# Redesigning a minibinder for secondary thiamine-phosphate synthase enzyme

Target, secondary thiamine-phosphate synthase enzyme: MLTQIEFSLSQRNRGFHLITNEIERNLPSLPEAGILHLFIKHTSAALTLNENADPDVQSDMSKIFDQLVKEREPYYDHTLEGSDDMPAHAKSTIAGVSLSVPITRGRLNLGIWQGIYLCEFRNRGGNRQIVATIIS

Starting binder: MEIRFKSEAAYRANFKKLPRTAFRLQNEDGVYTARREDEATAEQLYAELEAVGVTDRSIYEIR

All structures and binding changes described here were computed, not measured in the lab.

## The first helix and the loop after strand 2

The first variant combined R12A in the binder's first helix with E28D in its loop after strand 2. Basically, the pair pushed predicted binding downward. Binder R12 had formed a salt bridge with target D56, and binder E28 had hydrogen-bonded to the backbone of target T20, N21 and E22. The variant could not be placed reliably, and the starting design was retained.

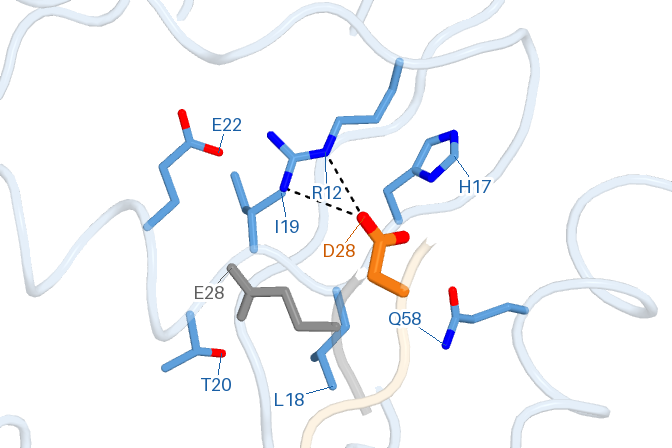
E28D near target R12, H17 and T20, with the old side chain gray, the new one orange and target residues blue. Here and below, any dashes link polar atoms that lie close in one sampled model; some don't hold up in repeat predictions, and the text doesn't count them.

For R12N alone, predicted affinity declined from the best design so far. The binder's arginine had rested against target P55 while pairing with D56. No dependable binding mode emerged with asparagine, which is short and neutral and probably could not replace that attraction.

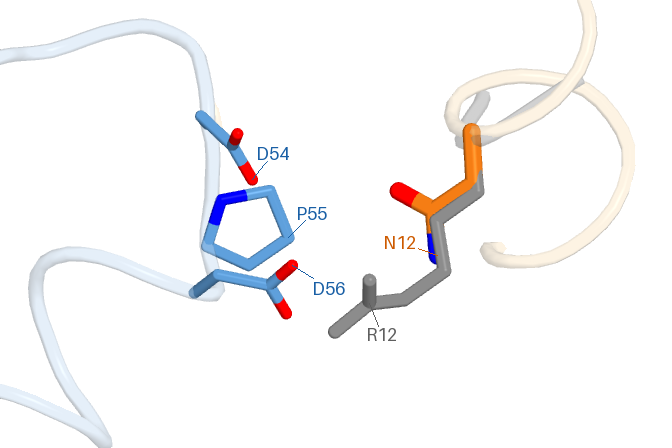
Binder R12N beside target D54, P55 and D56.

Let's talk about E28D on its own. It hurt modelled binding. Glutamate had nestled against target L18, I19 and N21 and bonded to backbone at the start of a helix, where exposed NH groups welcome a negative charge. Aspartate, apparently too short for that site, turned to target R12 and H17, and binder R24 and L25 also lost contacts.

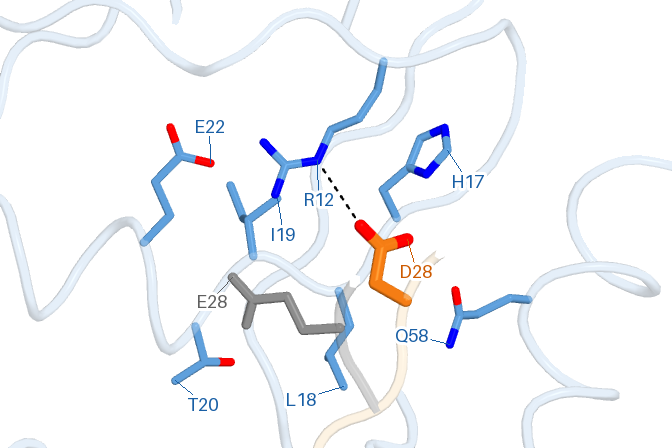
E28D among target R12, H17, L18, I19, T20 and E22.

N27G, next door in the binder loop, moved predicted binding essentially nowhere and was not kept. Asparagine had hydrogen-bonded to target N52, A53 and Q58 and touched P55. Glycine bonded to target N52 and Q58 through its own backbone, which may have compensated for the missing side chain.

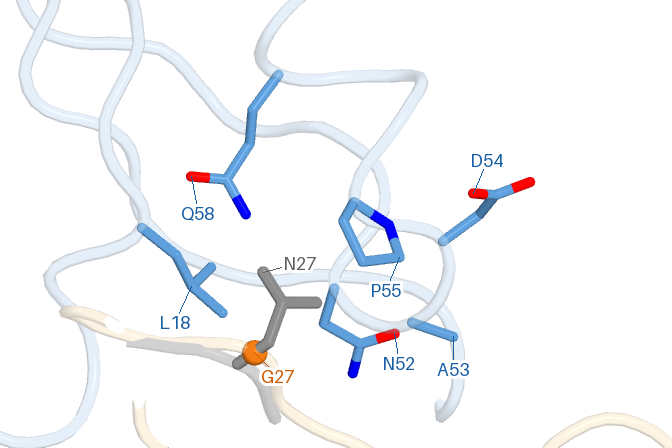
N27G beside target N52, A53, P55 and Q58.

With F23W in binder strand 2 and D29T in the loop, expected affinity fell below the best design so far. Either aromatic residue only grazed target I112. Threonine merely brushed target H17, giving up a salt bridge to target R12 while removing a negative charge near target E22. The lost bridge may have mattered most, but neither substitution was tried alone.

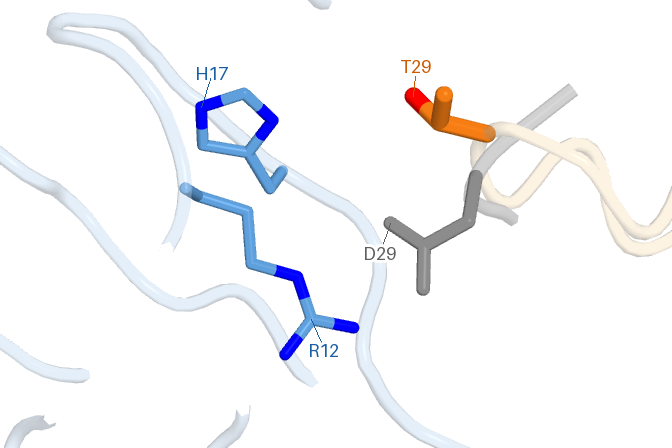
D29T with target R12 and H17.

Consider R24K in strand 2 together with N27R. They hurt predicted binding and left the binder's placement uncertain. Binder R24 had lain against target I112 and hydrogen-bonded to the backbone of L110, G111 and Q114. Lysine lacks arginine's broad fan of hydrogen-bond donors, a plausible cost, although the longer, charged residue at binder position 27 could also have been responsible.

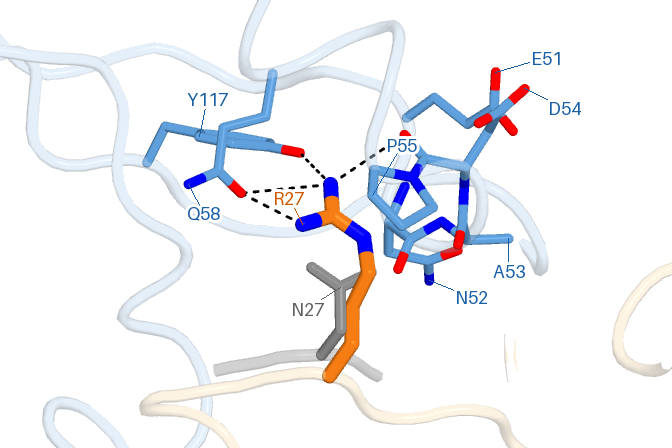
N27R near target N52, A53, P55 and Q58.

Y11L and R12W, both in the first helix, pushed computed binding sharply downward. Binder Y11 had hydrogen-bonded to the backbone of target A53 and, alongside binder R12, covered target P55. No trustworthy complex emerged, but removing both the tyrosine hydroxyl and the charge facing target D56 plausibly undermined this patch.

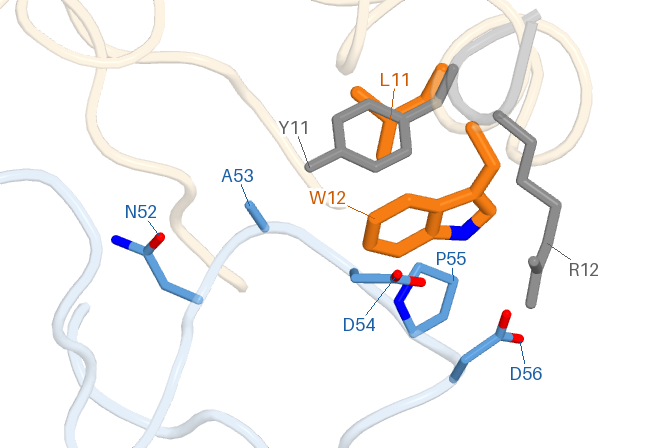
Binder Y11L and R12W near target A53, P55 and D56.

## Strand 2 and its neighbors

For L25Y in strand 2 with R35L in strand 3, predicted affinity dropped from the best design so far. Tyrosine preserved leucine's backbone hydrogen bond to target N52 and its packing against A53. Binder position 35 lost a faint contact with target E24, while binder K16 gained a salt bridge to target D54. These contacts did not explain the decline.

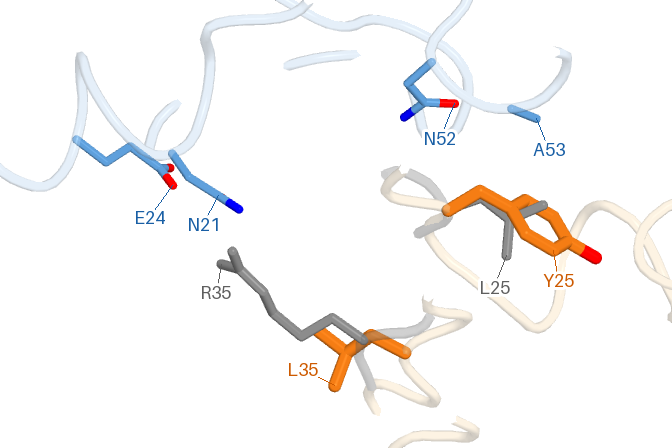
L25Y and R35L with target N21, E24, N52 and A53.

Let's turn to Q26S, also in strand 2. It helped predicted binding and was carried forward. Glutamine had hydrogen-bonded to target N21, whereas serine only skimmed target L18, N21 and N52, and binder N27 lost its bond to target N52. The contacts offered no clear reason for the gain, though a smaller side chain may have fitted more easily.

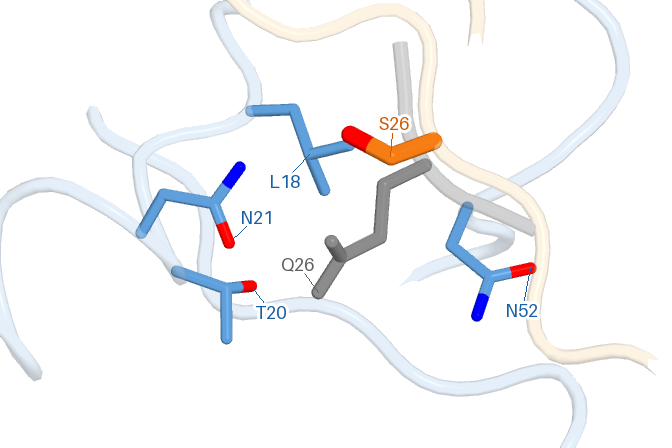
Q26S among target L18, T20, N21 and N52.

Added to that design, L25P and N27D drove modelled binding far downward, with no reliable placement on the target. Proline lacks a backbone NH and tends to distort strands, so it may have broken the bond between binder position 25 and target N52. Aspartate also brought a negative charge toward the target's acidic D54 region. Their separate effects remained unknown.

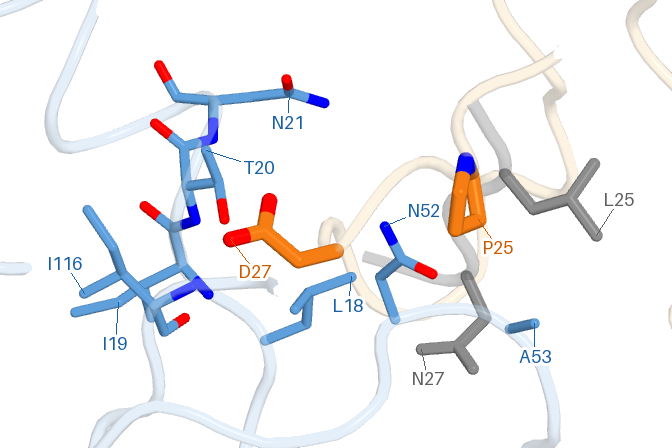
L25P and N27D, overlaid on the earlier design's pose, near target L18, N52 and A53.

With binder substitutions R12K and L25Q, predicted affinity showed no real departure from the best design so far, and neither was kept. Lysine maintained the packing against target P55 and the salt bridge to D56, suggesting that a long, positive side chain sufficed. Glutamine likewise preserved leucine's contacts with target N52 and A53.

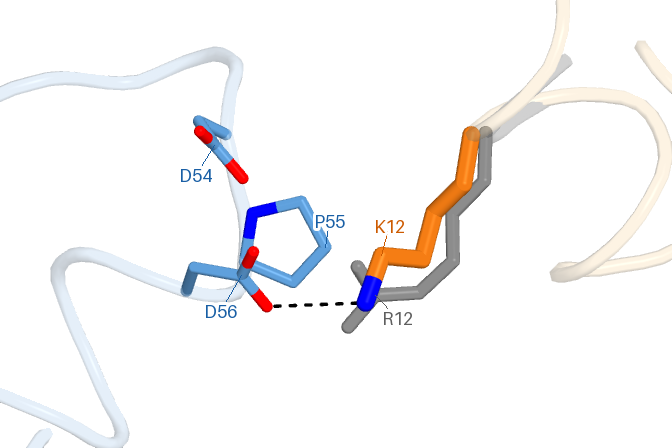
Binder R12K beside target D54, P55 and D56.

Take F15H, in the first helix. It hurt expected binding. Phenylalanine had covered target A53 and D54, but the smaller, more polar histidine scarcely reached A53. Binder R24 and L25 lost contacts too, despite a new salt bridge between binder R35 and target E24, so the phenyl ring may have helped seat strand 2.

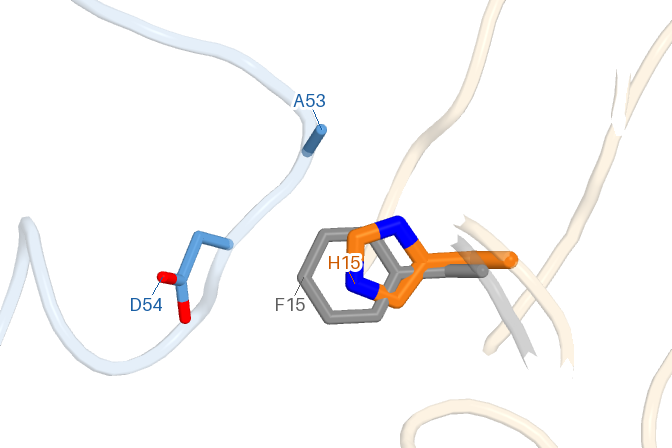
F15H next to target A53 and D54.

R20M, in the loop before strand 2, came with L25F. Together they pushed predicted binding upward, and both joined Q26S. Methionine gave up arginine's hydrogen bonds to target N52 and I112 but stayed against W113, bonding to it through the binder backbone. Phenylalanine still met target A53, although hydrogen bonds from binder positions 25 and 27 to target N52 and A53, respectively, disappeared. Better nonpolar packing may have outweighed these losses, but neither substitution could be credited alone.

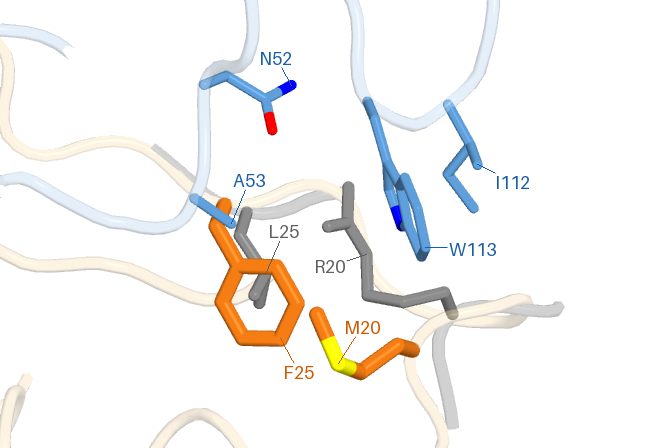
R20M and L25F with target N52, A53, I112 and W113.

## Binder loop positions 27 and 28

For E28I, computed affinity fell far below the best design so far, and the binder's position became uncertain. Isoleucine's branched hydrocarbon side chain cannot accept hydrogen bonds, so it presumably forfeited glutamate's hold on the backbone of target T20, N21 and E22.

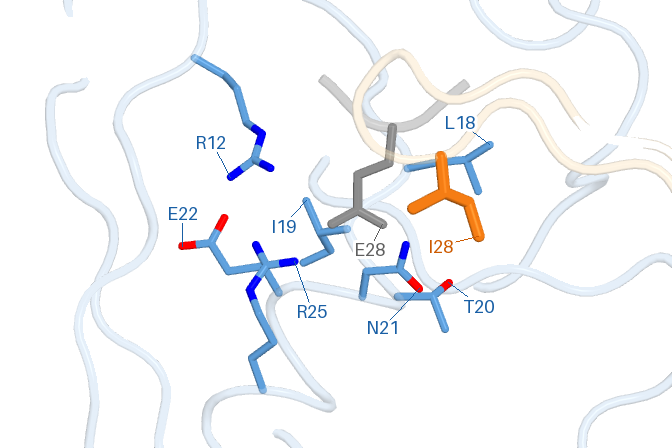
E28I near target L18, I19, T20, N21 and E22.

Now consider E28M. It also badly hurt predicted binding and gave no dependable complex. Methionine is long and flexible like glutamate but has no carboxylate. Together with the aspartate and isoleucine results, this suggested that the site needed both reach and a charged hydrogen-bond acceptor.

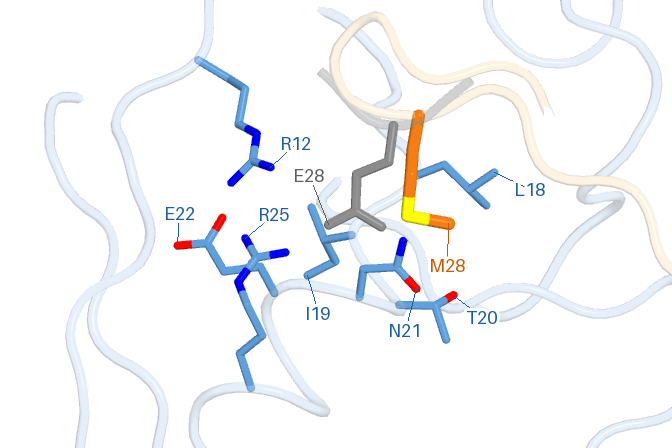
E28M near target L18, I19, T20, N21 and E22.

Basically, N27H pushed modelled binding upward, and it was kept. By this stage, binder N27 retained only its hydrogen bond to target Q58. Histidine instead lay against target L18, P55 and Q58. Since glycine had been tolerated here earlier, the ring probably added useful packing where asparagine's side chain had contributed little.

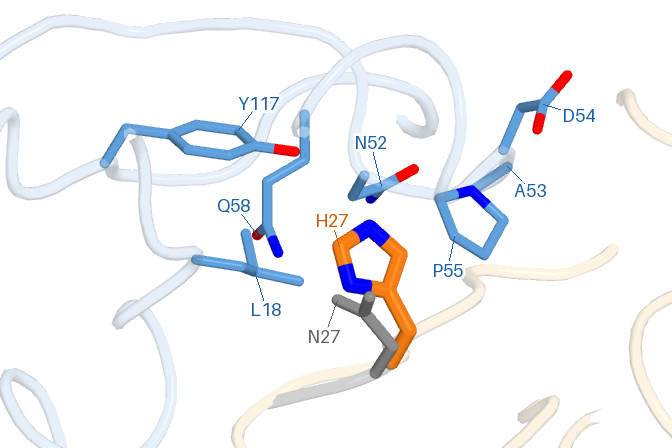
N27H among target L18, N52, P55 and Q58.

## The whole interface

The best design overall carried R20M, L25F, Q26S and N27H. It was predicted to bind far better than the starting design, with a confidently modelled interface.

Final binder: MEIRFKSEAAYRANFKKLPMTAFRFSHEDGVYTARREDEATAEQLYAELEAVGVTDRSIYEIR

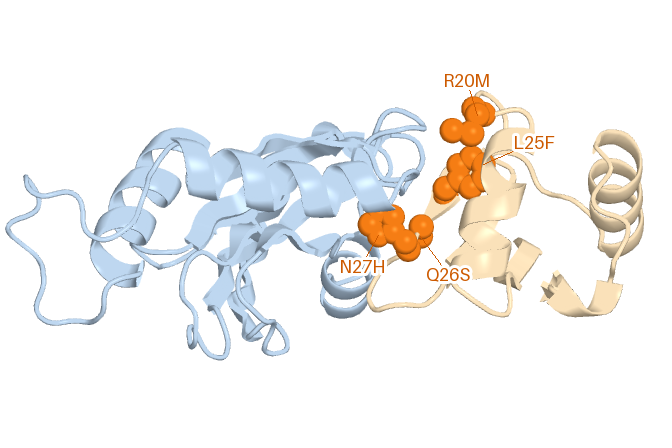
The final complex, with the target pale blue, the binder pale orange and the substituted side chains as orange spheres.

The predictions favored a binder that satisfied the target's exposed backbone: glutamate at binder position 28 for the helix beginning at target T20, and probably arginine at 24 for target L110 to Q114 and tyrosine at 11 for target A53, though these last two were never changed alone. Binder position 12 called for a long, positive side chain facing target D56, and binder D29 remained paired with target R12.

Around these anchors, the predictions favored phenylalanine at binder position 15, a small serine at 26 and histidine at 27. They also favored the combination of binder M20 against target W113 and binder F25 against target A53, with F25's backbone bond to target N52 restored in the final model. They argued against shortening or neutralizing binder E28, removing the charge at 12 and putting a smaller polar ring at 15. Proline at 25 also looked worth avoiding, although that evidence came from a paired substitution.